# An antibody Fv against a Hydrotalea sorting domain

The binder, an antibody Fv, covers a patch of strands and adjoining loops on a T9SS type A sorting domain-containing protein from Hydrotalea. Every structure and binding outcome here is computed, and none is measured.

Target: MFPNPVRASLTIQLPDSIHLSNTFITITNLDGRRIITLHPNSLSPLISTTHWAAGMYLVTIYEGTKKIAVQQIIKYN

Starting binder: VH: QVQLVESGGGLVKPGGSLRLSCAASGFTFSLYSMTWIRQAPGQGLEWVSYINNEGELIYYADSVKGRFTISRDNAKNSLFLQMNSLRVEDTAVYYCARLASTGSFPVWGQGTTVTVSS VL: DIQMTQSPSSLSASVGDRVTITCRASQSIGTLLNWYQQKPGKAPKLLIYAASSLQSGVPSRFSGSGSGTDFTLTISSLQPEDFATYYCQQFDYKGRFTFGQGTRLEIK

Here is the predicted structure of the unmutated complex.
Amino acid sequence: MFPNPVRASLTIQLPDSIHLSNTFITITNLDGRRIITLHPNSLSPLISTTHWAAGMYLVTIYEGTKKIAVQQIIKYN
Amino acid sequence: QVQLVESGGGLVKPGGSLRLSCAASGFTFSLYSMTWIRQAPGQGLEWVSYINNEGELIYYADSVKGRFTISRDNAKNSLFLQMNSLRVEDTAVYYCARLASTGSFPVWGQGTTVTVSS
Amino acid sequence: DIQMTQSPSSLSASVGDRVTITCRASQSIGTLLNWYQQKPGKAPKLLIYAASSLQSGVPSRFSGSGSGTDFTLTISSLQPEDFATYYCQQFDYKGRFTFGQGTRLEIK
């Protein structure tokens, strides 16, 4: 996932082997509040982060019910 | 009332082991990332370890990597630090602390003292 | 790794003085810098988060400023209860947290 830290946008690179039709991505802040749930249309979805508060976020990638990746990112102003 | 309470500190010889516990109350523990932070006598604060809310992301300071293991039990509102192969330089007060989304620590325990001495 | 350097290491001041403590990061950290107060035998207490935001319950004589690499904690009028050690702290995207070495504030 890049860039990290982010300012205006985040690109999430998914594994080539993933089944996109069964994939969703969640983004939560460290206070546990879910910010975004997203169903990607490509292997490299782009997310606007312009309106995100500066701080730490967790990005979790699901294939079905299985977590396949968890990554921490930092939003700068 | 939001509270963190550490326990399990004590006196141990070099090469020994201790397990620290941190009991959380007054908030939904399973939503928060947690840390251990230590302070040697007369010294500053040193971060030791981090664990995210569900235990999938774990980080260690280089000084403890391979010797310490952080874990959590969200059903019991508990954070743990298993400390193996203890060294004299591990002597410190150990705090558990709750991480906020700003990367700050608004909630700390009272600390538990670990003394590693021959 | 990001290093945090506080200045001064210690200082003495009188009640009523304006006190300034600085923190320098070895690389830019945006505004994600936090300040803590610690009294002897106690856990640290969060004062300022995100460089300039005052934590709930902290007296308004405390303020923070800065961005990038240079940050300042200011006590506008020093009180007797402000005798303590002060730490700055940052975190990076690799999950590491770094504290400055501390600034010990003594009452003259």

Numbering runs sequentially along each chain rather than by an antibody scheme. Each mutant is compared with the parent, the best design so far.

## The D31 and Y76 loops

Q: Heavy-chain Y32 rests against target D31, and light-chain F97 against target M56. With Y to N at position 32 and F to H at position 97, does the mutant outperform the parent in predicted binding?

A: No, they perform alike. N32 only grazes target L30 and D31, and H97 has no lasting contact, so neither original ring seems essential.

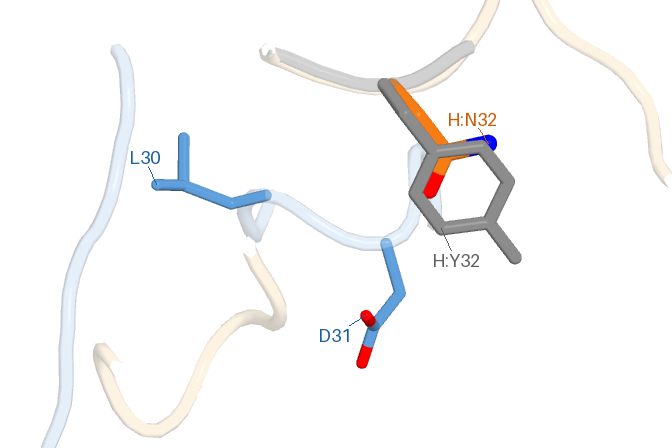
Heavy-chain Y to N at position 32 near target L30 and D31, with the old side chain gray, the new one orange and the target blue. Only one of the repeated predictions is pictured each time, with dashes for its possible hydrogen bonds; only those that persist from model to model count as bonds in the text.

Q: Light-chain T31 hydrogen-bonds to target N77, L32 lies against A54, G55 and Y76, and Y93 against N4, P5 and I74. Are T to S at position 31, L to N at position 32 and Y to S at position 93 bad news for predicted binding?

A: Neither good nor bad. S31 loses the hydrogen bond, N32 keeps only target Y76, and S93 keeps N4 and I74. A new backbone hydrogen bond from light-chain S28 to target Y76 may compensate.

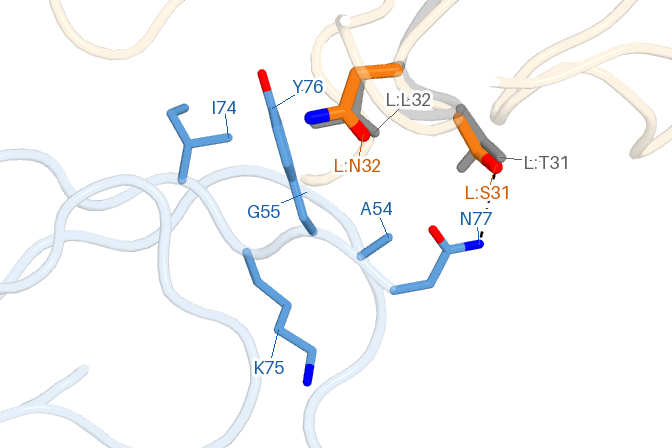
Light-chain L to N at position 32 and T to S at position 31, with target A54, G55, Y76 and N77.

Q: Heavy-chain S101 touches target L30, hydrogen-bonds to D31 and pairs backbones with M56. In which direction does S to M at position 101, with light-chain L to E at position 32 beside target A54, G55 and Y76, push predicted binding?

A: Sharply downward, leaving no reliable complex. Methionine may crowd serine's niche, or glutamate may bury a charge.

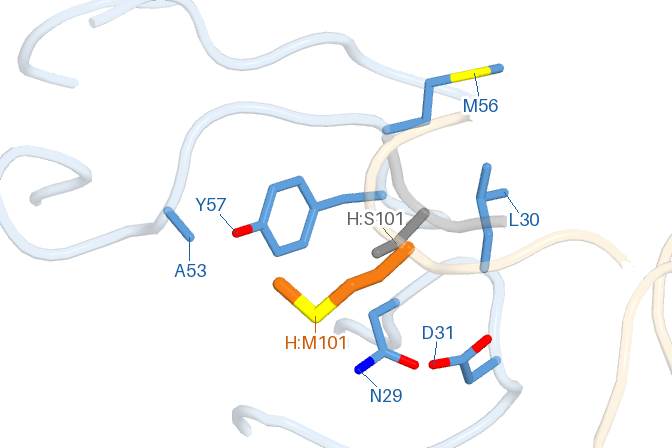
Heavy-chain S to M at position 101, with target L30, D31 and M56.

## The strands around K67 and M56

Q: Heavy-chain E56 forms a salt bridge with target K67 and touches V70. Does E to W at position 56 impair predicted binding?

A: Yes, severely, and the binder can no longer be placed with confidence. Tryptophan removes the charge and adds bulk, and both probably matter beside this lysine.

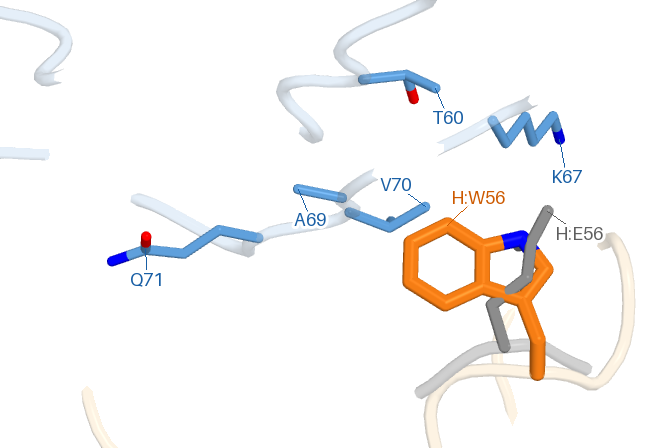
Heavy-chain E to W at position 56, overlaid on the parent's pose, with target K67 and V70.

Q: Light-chain G30 grazes target Y76, L32 covers A54, G55 and Y76, and F91 meets M56 and I74. Would G to L at position 30, L to S at position 32 and F to Y at position 91 be expected to raise or lower binding?

A: Lower it greatly, most likely. No dependable pose emerges. Tyrosine's hydroxyl may suit this greasy spot poorly, though the other edits could be responsible.

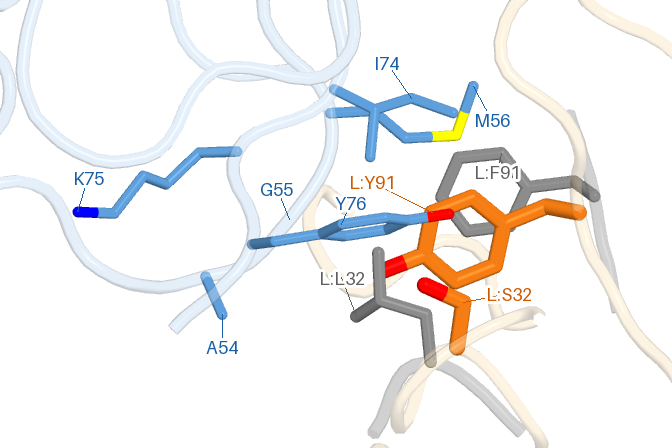
Light-chain L to S at position 32 and F to Y at position 91, with target G55, M56, I74 and Y76.

Q: Heavy-chain L99 sits against target L30 and M56, light-chain F91 against M56 and I74, and light-chain D92 brushes I74. Do L to H at position 99, F to Y at position 91 and D to N at position 92 outperform the parent in predicted binding?

A: No, they badly underperform, again without a trustworthy pose. Added polarity around target M56 is a plausible cause, but no edit is tested alone.

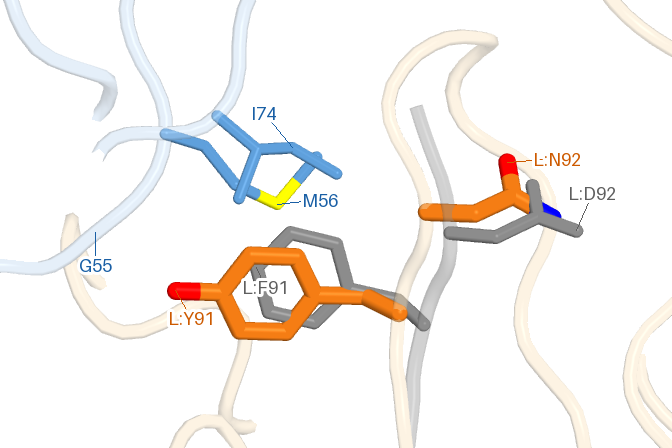
Light-chain F to Y at position 91 and D to N at position 92, with target M56 and I74.

Q: Heavy-chain E56 meets target K67 and V70, and light-chain F91 meets M56 and I74. Are E to D at position 56 and F to I at position 91 bad news for predicted binding?

A: No, they are good news, and this mutant becomes the parent. D56 keeps the salt bridge and I91 keeps both hydrophobic partners, while heavy-chain Y32 slips from target D31. Smaller residues of similar chemistry may fit better, but the contacts don't explain the gain.

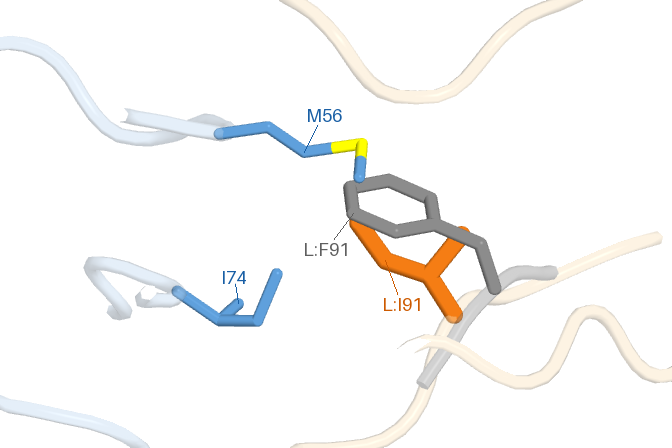
Light-chain F to I at position 91, with target M56 and I74.

Q: Heavy-chain L57 lies along target Q71 and Q72, and light-chain I29 skims Y76. In which direction do L to F at position 57 and I to V at position 29 push predicted binding?

A: Downward. F57 additionally reaches target L58 and V70, and V29 still skims Y76. Broader contact does not account for the loss.

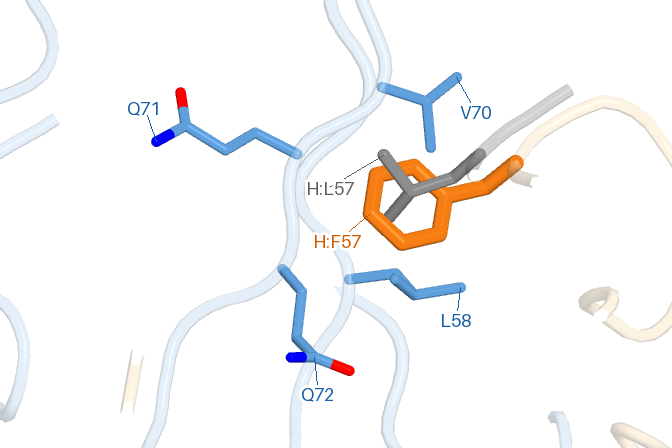
Heavy-chain L to F at position 57, with target L58, V70, Q71 and Q72.

## The loops at D31 and N4

Q: Heavy-chain Y32 now only brushes target D31. Does Y to R at position 32 impair predicted binding?

A: No, it improves it and is carried forward. R32 forms a salt bridge with target D31 and hydrogen-bonds to the L30 backbone, while heavy-chain S101 gains a backbone bond to D31. Arginine probably helps by supplying the complementary charge that tyrosine and asparagine lack.

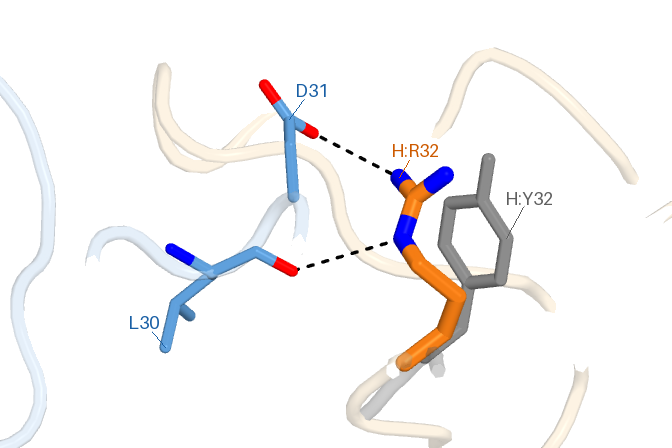
Heavy-chain Y to R at position 32, with target L30 and D31.

Q: Light-chain I29 skims target Y76, while Y93 touches N4 and P5 and bonds to N4 through its backbone. Would I to V at position 29 and Y to S at position 93 be expected to raise or lower binding?

A: Neither, most likely. V29 stays marginal, and S93 loses the bond but still touches both residues, suggesting the ring is dispensable.

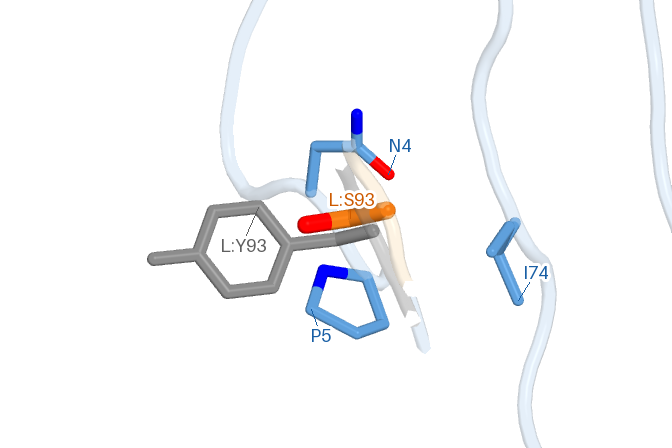
Light-chain Y to S at position 93, with target N4, P5 and I74.

Q: Heavy-chain D56 pairs with target K67, heavy-chain S101 bonds to D31 and M56, and light-chain Y93 to N4. Do D to I at position 56, S to T at position 101 and Y to W at position 93 outperform the parent in predicted binding?

A: No, they underperform. I56 trades the salt bridge for contact with target V70, T101 still bonds to D31 and M56, and W93 loses the N4 bond. The missing acid is a likely cause, echoing tryptophan at position 56.

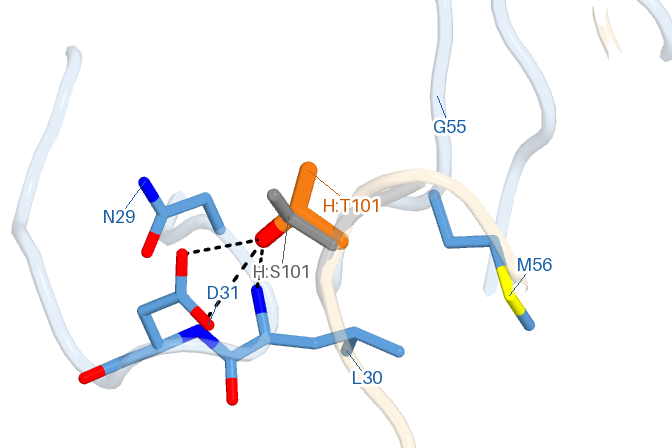
Heavy-chain S to T at position 101, with target N29, L30, D31 and M56.

## Around Q72 and its neighbours

Q: Heavy-chain Y50 hydrogen-bonds to target Q72. Is Y to L at position 50 bad news for predicted binding?

A: Yes, it is bad news. L50 hardly reaches target Q72, and heavy-chain R32 loses its bond to target L30. Leucine seems too short to replace the bond with packing.

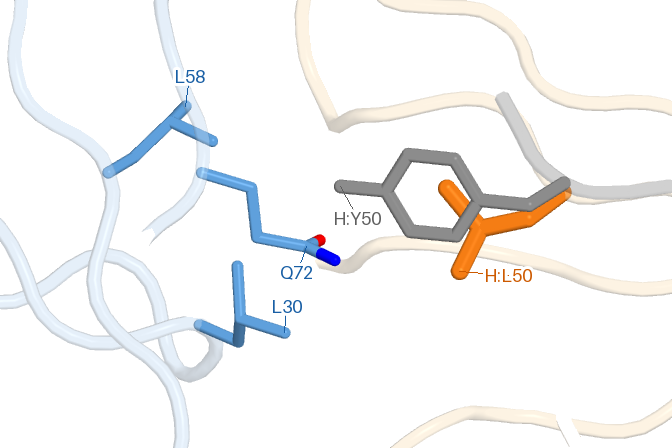
Heavy-chain Y to L at position 50, with target L30, L58 and Q72.

Q: Heavy-chain Y50 bonds to target Q72, heavy-chain P106 has no lasting contact, and light-chain I29 skims target Y76. In which direction do Y to W at position 50, P to A at position 106 and I to V at position 29 push predicted binding?

A: Upward, and all these edits enter the parent. W50 gives up the hydrogen bond but spans target L30, M56 and Q72, while A106 makes no lasting contact and V29 stays marginal. Light-chain S28 gains a backbone bond to target Y76. The larger ring plausibly fills hydrophobic space, though its effect is not isolated.

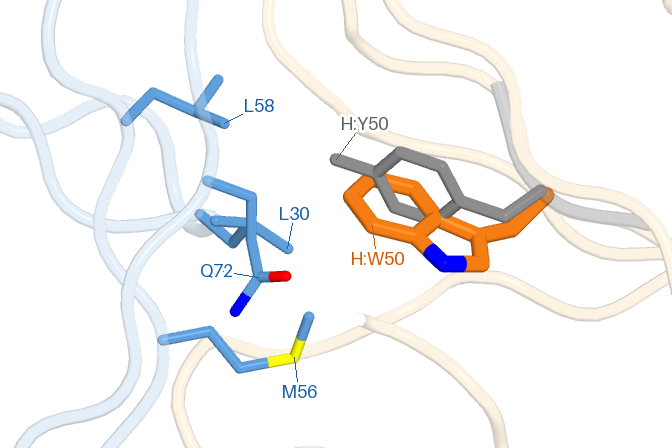
Heavy-chain Y to W at position 50, with target L30, M56 and Q72.

Q: Heavy-chain L57 lines target V70, Q71 and Q72, heavy-chain Y59 grazes Q72, and light-chain L32 covers A54, G55, I74 and Y76. Do L to Q at position 57, Y to N at position 59 and L to Y at position 32 impair predicted binding?

A: Yes, severely, and no credible pose remains. Lost hydrophobic packing in the heavy chain or crowding by the new tyrosine could each explain it.

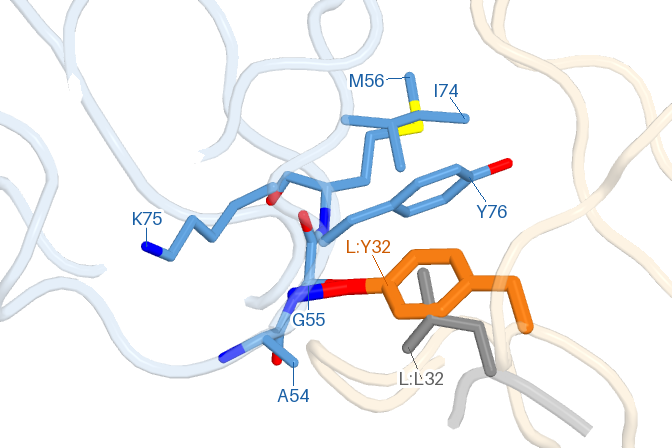
Light-chain L to Y at position 32, with target A54, G55, I74 and Y76.

Q: Heavy-chain E54 forms a salt bridge with target K67, and light-chain Y93 contacts N4, P5 and I74. Would E to L at position 54 and Y to S at position 93 be expected to raise or lower binding?

A: Lower it, most likely. L54 scarcely meets target K67, and S93 lets go of I74. Since serine is tolerated there in earlier mutants, the lost salt bridge is the stronger suspect.

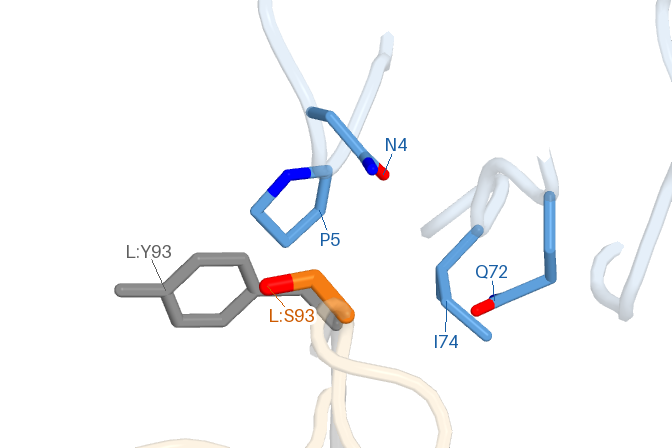
Light-chain Y to S at position 93, with target N4, P5 and I74.

## The whole interface

The best design is the mutant that introduces heavy-chain W50, predicted to bind far better than the start. It also carries heavy-chain R32, D56 and A106, and light-chain V29 and I91.

Final binder: VH: QVQLVESGGGLVKPGGSLRLSCAASGFTFSLRSMTWIRQAPGQGLEWVSWINNEGDLIYYADSVKGRFTISRDNAKNSLFLQMNSLRVEDTAVYYCARLASTGSFAVWGQGTTVTVSS VL: DIQMTQSPSSLSASVGDRVTITCRASQSVGTLLNWYQQKPGKAPKLLIYAASSLQSGVPSRFSGSGSGTDFTLTISSLQPEDFATYYCQQIDYKGRFTFGQGTRLEIK

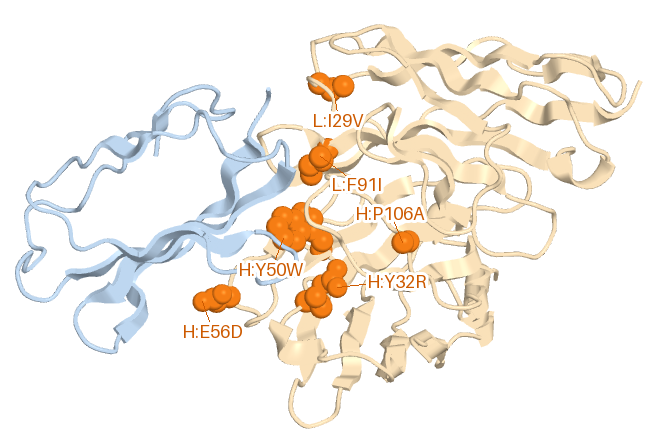
The final complex, with the target pale blue, the binder pale orange and side chains that differ from the start as orange spheres.

The predictions favor complementary charges flanking a hydrophobic centre: arginine at heavy-chain 32 for target D31, and acids at heavy-chain 54 and 56 for target K67. Between them, heavy-chain W50 and L99 and light-chain I91 cover target L30, M56 and I74. Small, polar heavy-chain S101 supplies hydrogen bonds, and leucines suit heavy-chain 57 and light-chain 32, while light-chain 93 is more forgiving.

The predictions argue against removing either acid or putting leucine at heavy-chain 50. Less certainly, because those edits come in groups, they discourage added polarity around target M56 and bulky residues at heavy-chain 57 and 101 or light-chain 32.